Scientist: A lone phenylalanine is the only aromatic residue at this site on the target, a bacterial response regulator transcription factor.

The target sequence is: MKRILIVTQHADNFSKLAMGLSAEKANDIIWVNSVAAARSAAFSLLDLIIIDENLEGRSGLSIAKDMIRVNALAQLALVSELSPEEFHEAAEGLGVLAKLPPHPDEKDAERLLNALMALS

The starting minibinder, 81 residues long, is: SEFLREILEKLFKYAKRLIIIKLKKAKRREDKEAFKFTKNKLDRLAVLEEYFEEGEFDEEELEKIGRQALKIMMEVIDRHD

This is the structural model for those sequences.
Amino acid sequence: MKRILIVTQHADNFSKLAMGLSAEKANDIIWVNSVAAARSAAFSLLDLIIIDENLEGRSGLSIAKDMIRVNALAQLALVSELSPEEFHEAAEGLGVLAKLPPHPDEKDAERLLNALMALS
Amino acid sequence: SEFLREILEKLFKYAKRLIIIKLKKAKRREDKEAFKFTKNKLDRLAVLEEYFEEGEFDEEELEKIGRQALKIMMEVIDRHD
């Protein structure tokens, strides 16, 4: 069982992803819709934090840095419209597990879970 | 505590050197998964160290930072056994 935090004000965009994350395993998904709530949740034991591209006027990359300061052990996946190369450059040094498209689906969930298990 | 901060400075320095050694070893062995794991942990340690260096913390906060740094280092050690 993995504990997964999803940080977004647009939960509808993540419904397919969430279904995929829970399809074959009893994974626990926690939803928050503010940076403050995300920081509070990050004090708990988490395996993965998924951060929307923007929240409350801040980029997901900026929020990711804040989250690492609270929980350096949880893996990170960030939503981004950047190309893979552009994302790699922008996220360099943060230890991000994966980039996600704006409307991530069940294939993205499988890719995330495989990546998470490979690092475990 | 000024003493605890000094200990953490040495912990970060030691942990960083150890993880870099393991990263180079994984690269020489062409162990892609160990390399990705170790690089991920090195990046996380660097972010945590930057936070530690830029901030002012009480003793409890310093202990939490130290526990995270120690856990990162131990995870790398356990991975490379």
């Amino acid at each position: 069982m993995k504990r997964i935090l999803i940080v977004t004000q647009h939960a509808d965009n993540f419904s397919k992803l969430a279904m995929g994350l829970s399809a074959e395993k009893a994974n626990d998904i926690i939803w928050v819709n503010s940076v403050a709530a995300a920081r509070s949740a990050a004090f708990s034991l988490l395996d993965l934090i998924i951060i929307d591209e923007n929240l409350e006027g801040r980029s997901g990359l900026s929020i990711a840095k804040d989250m690492i300061r609270v929980n350096a052990l949880a893996q990170l996946a960030l939503v981004s419209e950047l190309s893979p190369e552009e994302f790699h450059e922008a996220a360099e040094g943060l230890g991000v597990l994966a980039k996600l498209p704006p409307h991530p689906d069940e294939k993205d969930a499988e890719r995330l879970l495989n990546a998470l298990m490979a690092l475990s | 505590s000024e003493f605890l901060r000094e200990i953490l400075e040495k912990l970060f320095k030691y942990a960083k050197r150890l993880i870099i050694i393991k990263l180079k070893k994984a690269k020489r062995r062409e162990d892609k998964e160990a390399f990705k794991f170790t690089k991920n942990k090195l990046d996380r340690l660097a972010v945590l160290e930057e936070y530690f260096e830029e901030g002012e913390f009480d003793e409890e906060e310093l202990e939490k930072i130290g526990r995270q740094a120690l856990k990162i280092m131990m995870e790398v050690i356990d991975r490379h056994d």

How do they meet?

Colleague: Every structure and outcome here is a computed prediction, with no experiment behind it. On binder helix 2, R44 lies against target I68 and L76 and hydrogen-bonds to the backbone of target A72, A74, L94 and G95. Nearby, binder V47 meets target I68, and binder Y51 meets target R69. Helix 3 reaches the target loop containing A72 and L73. Each mutant is compared with its parent, the best design so far.

Scientist: What does F37Y/K41Y/D43N do on helix 2?

Colleague: It is predicted to be harmful. Binder positions 37 and 43 still touch target L119 and G93, respectively. Where K41 only grazed target L73 and Q75, Y41 rests on L73 and hydrogen-bonds to its backbone and to Q75. Helix 3 gains contacts too, but binder N40 loses its hydrogen bonds to target Q75 and G95. That loss may outweigh the gains, though no single mutation can be blamed. The starting design remains the parent.

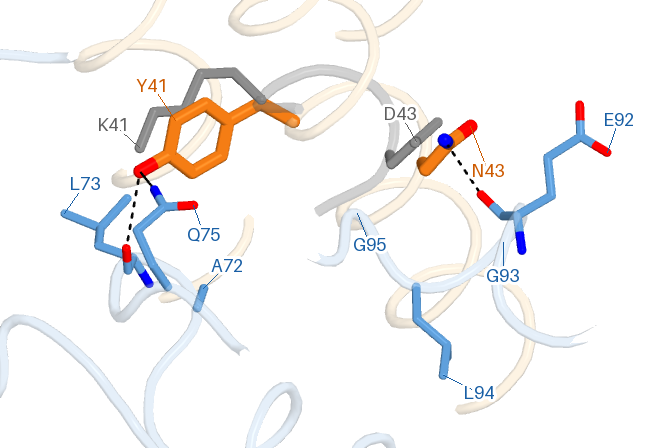
Binder D43N and K41Y near target L73, Q75 and G93, with old side chains gray, new ones orange and target residues blue. Dashes in these pictures mark polar contacts in a single prediction; only those that persist from model to model count as bonds in the text.

Scientist: And I72Y, on helix 3?

Colleague: The prediction is strongly harmful. Binder I72 only brushes target A72 and L73, yet with tyrosine there the binder cannot be placed reliably. Perhaps the ring is too bulky to fit beside that loop.

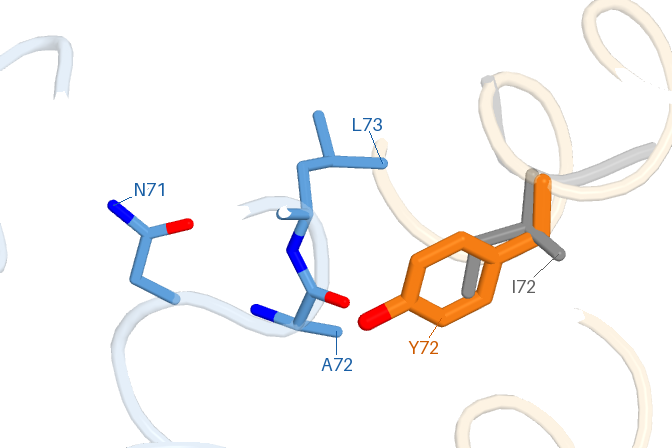
Binder I72Y laid onto the parent's pose, beside target N71, A72 and L73.

Scientist: How does N40Q fare?

Colleague: It is predicted to be helpful, and this mutant becomes the parent. Glutamine keeps the hydrogen bonds to target Q75 and the G95 backbone, and now also rests against G95. Its extra methylene plausibly adds contact while preserving the amide chemistry. Binder Q68 also gains a hydrogen bond to the backbone of target V70.

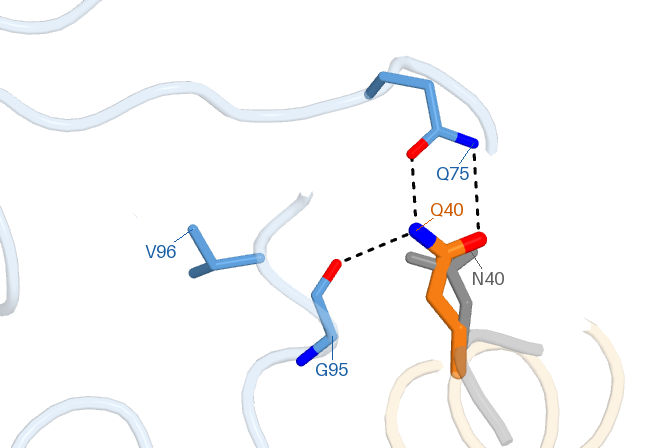
Binder N40Q with target Q75, G95 and V96.

Scientist: What about K71A/E75S on helix 3?

Colleague: That pair is predicted to be harmless, with no real gain, so the parent stays. Alanine touches target L73 as lysine did, and serine skims it as glutamate did, while binder I72 picks up target A72. Neither charged side chain appears essential.

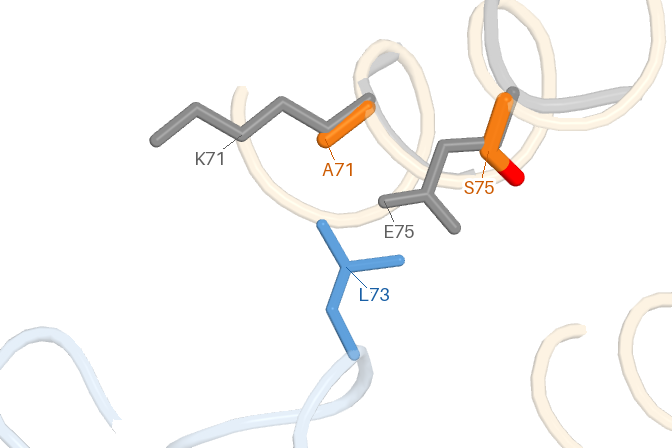
Binder K71A and E75S around target L73.

Scientist: What happens with R44E?

Colleague: It is predicted to be severely harmful, and no dependable binding arrangement emerges. Arginine offers a long stem to target I68 and L76, and its guanidinium group can donate hydrogen bonds to the surrounding backbone carbonyls. Glutamate is shorter, negative and unable to donate those bonds, so it probably removes an anchor.

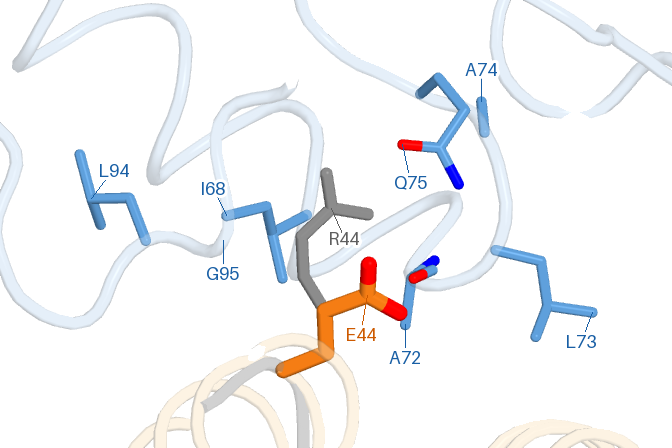
Binder R44E laid onto the parent's pose, among target I68, A72, A74, L94 and G95.

Scientist: And F37H/Q40H/I72E, across both helices?

Colleague: This is also predicted to be very harmful. The complex is too uncertain to read new contacts from. The mutations replace the phenyl ring on target L119 and the amide bonded to target Q75 and G95, and put a charge near nonpolar target A72 and L73. Any of these could contribute.

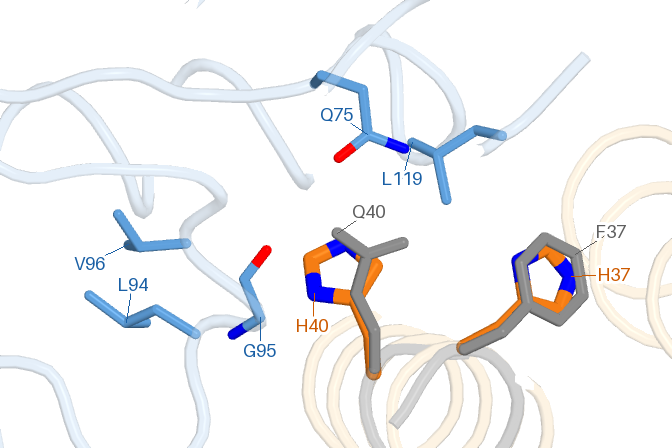
Binder Q40H and F37H laid onto the parent's pose, near target Q75, G95 and L119.

Scientist: How about L48V/E50R, further along helix 2?

Colleague: Together they are predicted to be highly harmful. Binder E50 forms a salt bridge with target K65 in this parent, whereas R50 finds no stable partner and may be repelled by that lysine. At binder position 48, light contact with target R69 and A72 becomes light contact with I68 and A72. Valine also suits helices less well than leucine, so either mutation could be responsible.

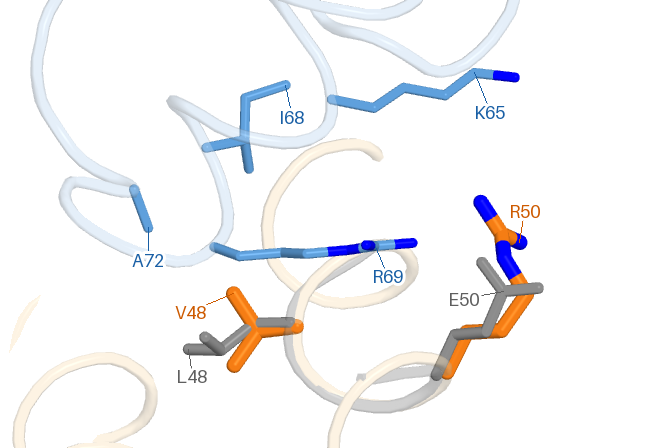
Binder L48V and E50R with target K65, I68, R69 and A72.

Scientist: What comes of F37L/K41R/K64H?

Colleague: The combination is predicted to be helpful, and all three join Q40 in the parent. Leucine preserves the contact with target L119. Arginine turns lysine's glancing touch into packing against target L73 and a hydrogen bond to its backbone. On helix 3, where K64 hardly reached target F43, histidine sets its ring against that phenylalanine and bonds to the backbone of target V70.

Binder Q68 gives up its own bond to that valine, but binder R79 gains one to the backbone of target L119, and binder L48 and I72 settle against target R69 and A72, respectively. This mutant alone cannot divide the credit.

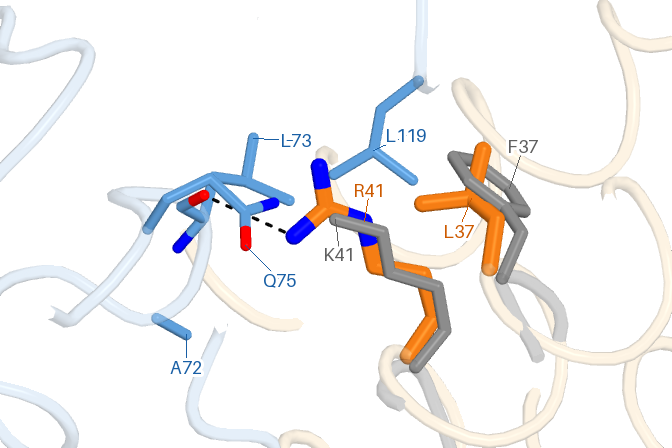
Binder K41R and F37L near target L73, Q75 and L119.

Scientist: Then what does R41Q do by itself?

Colleague: It is predicted to be harmful. Glutamine keeps neither the packing nor the backbone bond at target L73. Binder E75 now meets that leucine, but binder R79 loses its bond to target L119. This single mutation supports a contribution from R41, probably through its reach and hydrogen-bond donors.

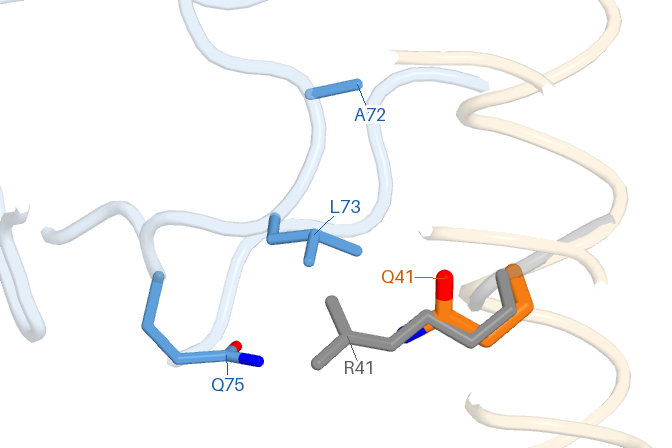
Binder R41Q beside target A72, L73 and Q75.

Scientist: And R44Q/E50H/K71R?

Colleague: That mutant is predicted to be severely harmful, leaving no trustworthy placement. In this parent, binder E50 only skims target K65, and binder K71 leans on target L73. Losing the backbone bonds of binder R44 is the likeliest cause, given R44E, although the accompanying mutations prevent a firm attribution.

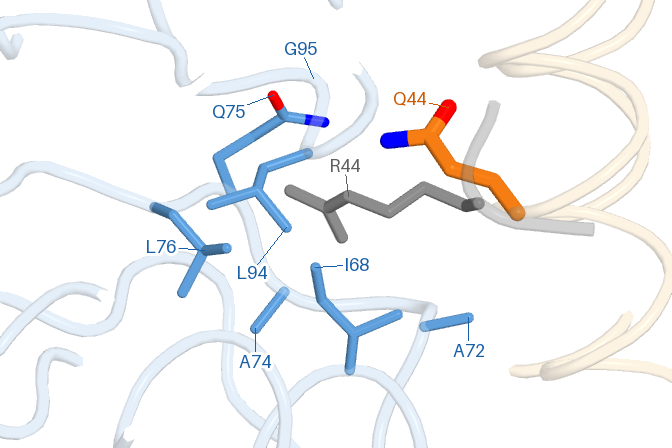
Binder R44Q among target I68, A72, A74, L76, L94 and G95.

Scientist: What about the neighboring position, with D43R?

Colleague: Harmful, according to the prediction. Both aspartate and arginine lie against target G93, so the contacts do not explain the difference. The parent keeps D43.

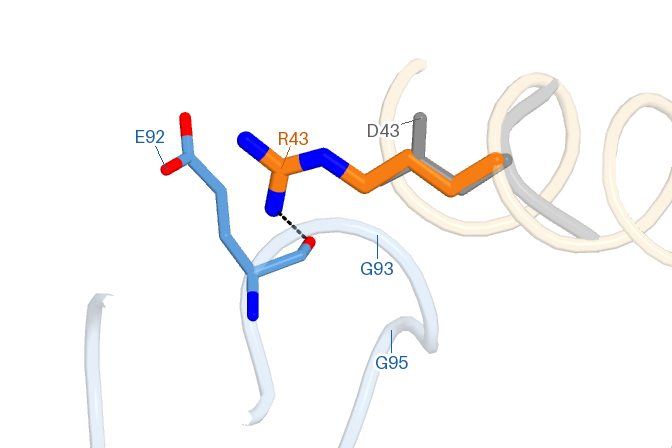
Binder D43R with target E92, G93 and G95.

Scientist: How does Q68L turn out on helix 3?

Colleague: It is predicted to be harmful. Glutamine hydrogen-bonds to the backbone of target A72, while leucine offers only nonpolar contact, with target V70. Binder L48 also loses its packing against target R69. The new contact seems a poor trade for a directional bond to the loop.

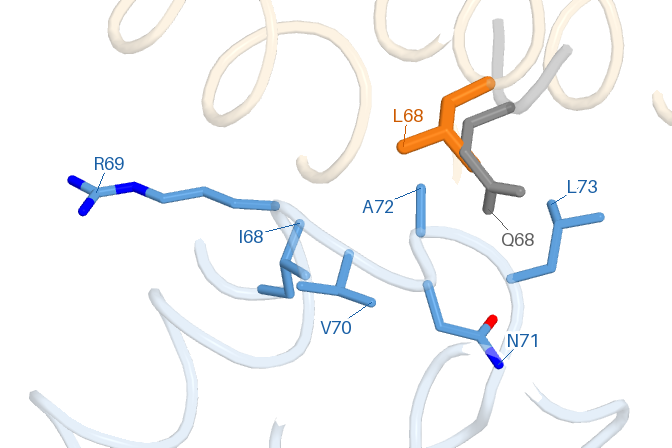
Binder Q68L near target R69, V70 and A72.

Scientist: And L48M/E75H?

Colleague: The pair comes out as harmless in the prediction, about level with the parent, and is not carried forward. Methionine retains leucine's contact with target R69 and adds target A72. Histidine rests on target L73, which glutamate only grazed, and binder H64 adds packing with target V70. More contact does not necessarily improve predicted binding.

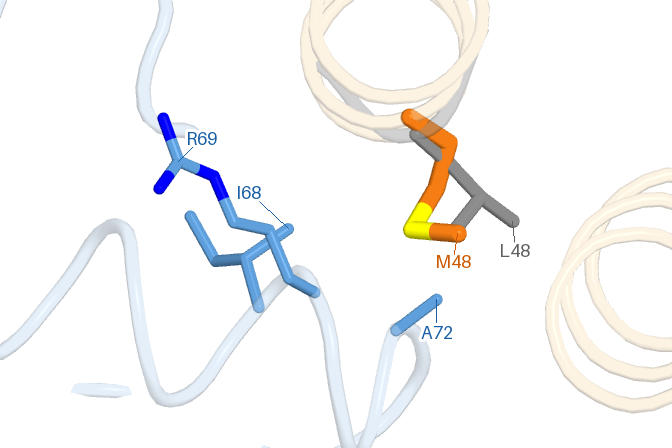
Binder L48M beside target I68, R69 and A72.

Scientist: What does R41Y/K71L give?

Colleague: A mutant predicted to be harmful. Both positions still press against target L73, but tyrosine here lacks arginine's bond to its backbone. Added packing from binder Q68 and E75 does not compensate. The lost bond may matter, though Y41 made it in the earlier F37Y/K41Y/D43N mutant, which also fell behind. Neither mutant isolates the tyrosine.

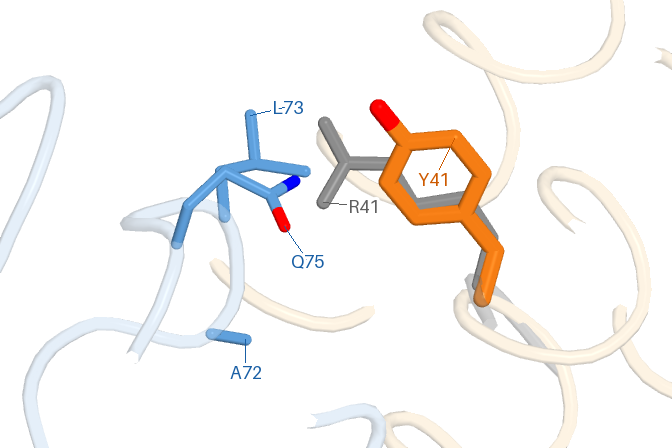
Binder R41Y with target A72, L73 and Q75.

Scientist: How about H64K/M73K on helix 3?

Colleague: These are predicted to be harmful together. Restoring lysine at binder position 64 leaves only a faint touch on target F43 and removes histidine's bond to target V70. Binder Q68 takes up that bond, while binder R79 loses its bond to target L119. This suggests the histidine is useful. Binder position 73 has no lasting target contact either way, but a charge there might disturb the binder's own packing.

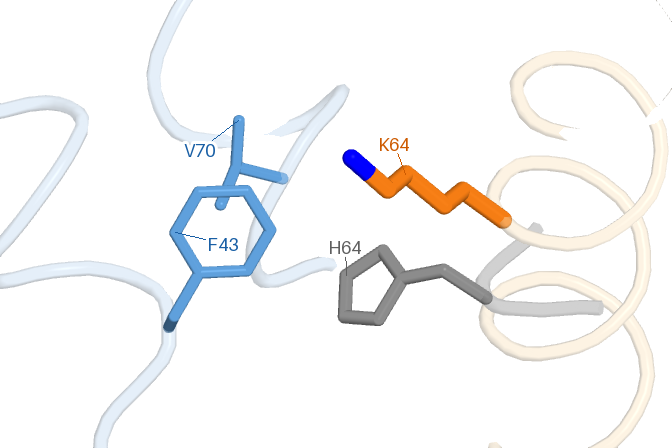
Binder H64K near target F43 and V70.

Scientist: And E33K/I72V?

Colleague: This pair is predicted to be helpful, and both mutations are kept. On helix 2, E33 had no stable partner, whereas lysine lies along target A118 and L119 and hydrogen-bonds to the A118 backbone. On helix 3, the smaller valine keeps target L73 but releases target A72, which binder L48 now contacts. Binder Q68 adds packing against target V70. Lysine plausibly extends the interface, but its share cannot be separated from valine's.

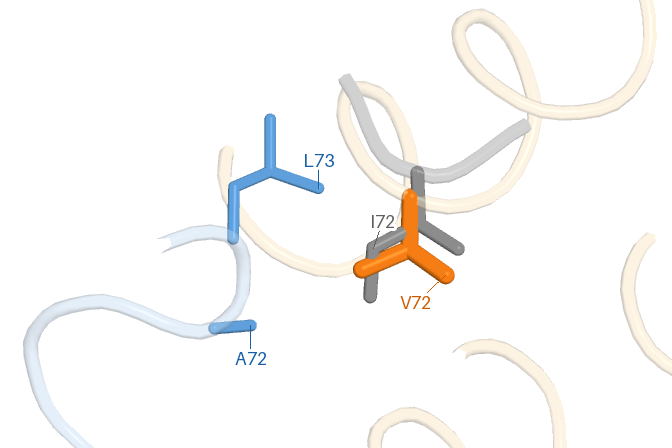
Binder I72V beside target A72 and L73.

Scientist: Which design is best overall?

Colleague: That last mutant, which carries E33K/F37L/N40Q/K41R/K64H/I72V relative to the start. It is predicted to be far better than the starting design, with a confidently modelled interface.

Its sequence is: SEFLREILEKLFKYAKRLIIIKLKKAKRREDKKAFKLTKQRLDRLAVLEEYFEEGEFDEEELEHIGRQALKVMMEVIDRHD

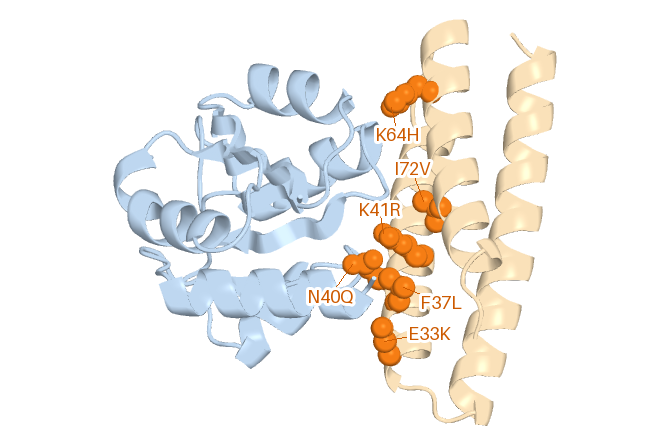
The whole final complex, with the target pale blue, the binder pale orange and side chains that differ from the start as orange spheres.

Scientist: So what does this target want from a binder?

Colleague: The predictions favor side chains that hydrogen-bond to the target's backbone while lying against its nonpolar surface. Binder R44 appears central, reaching the backbone around target A72 and G95. Single mutations also support binder Q40 for target Q75 and G95, binder R41 for target L73, and binder Q68 for target A72.

With evidence only from combined mutations, they favor binder H64 against target F43, binder K33 and L37 around target L119, and a compact nonpolar V72 beside target L73. Binder V47, L48 and Y51 cover target I68 and R69, while binder positions 71 and 75 seem more tolerant.

On the binder, the predictions argue against replacing R44, putting tyrosine at 72 or arginine at 43, shortening R41 to glutamine, pairing L48V with E50R, or trading the backbone bond of Q68 for purely nonpolar contact.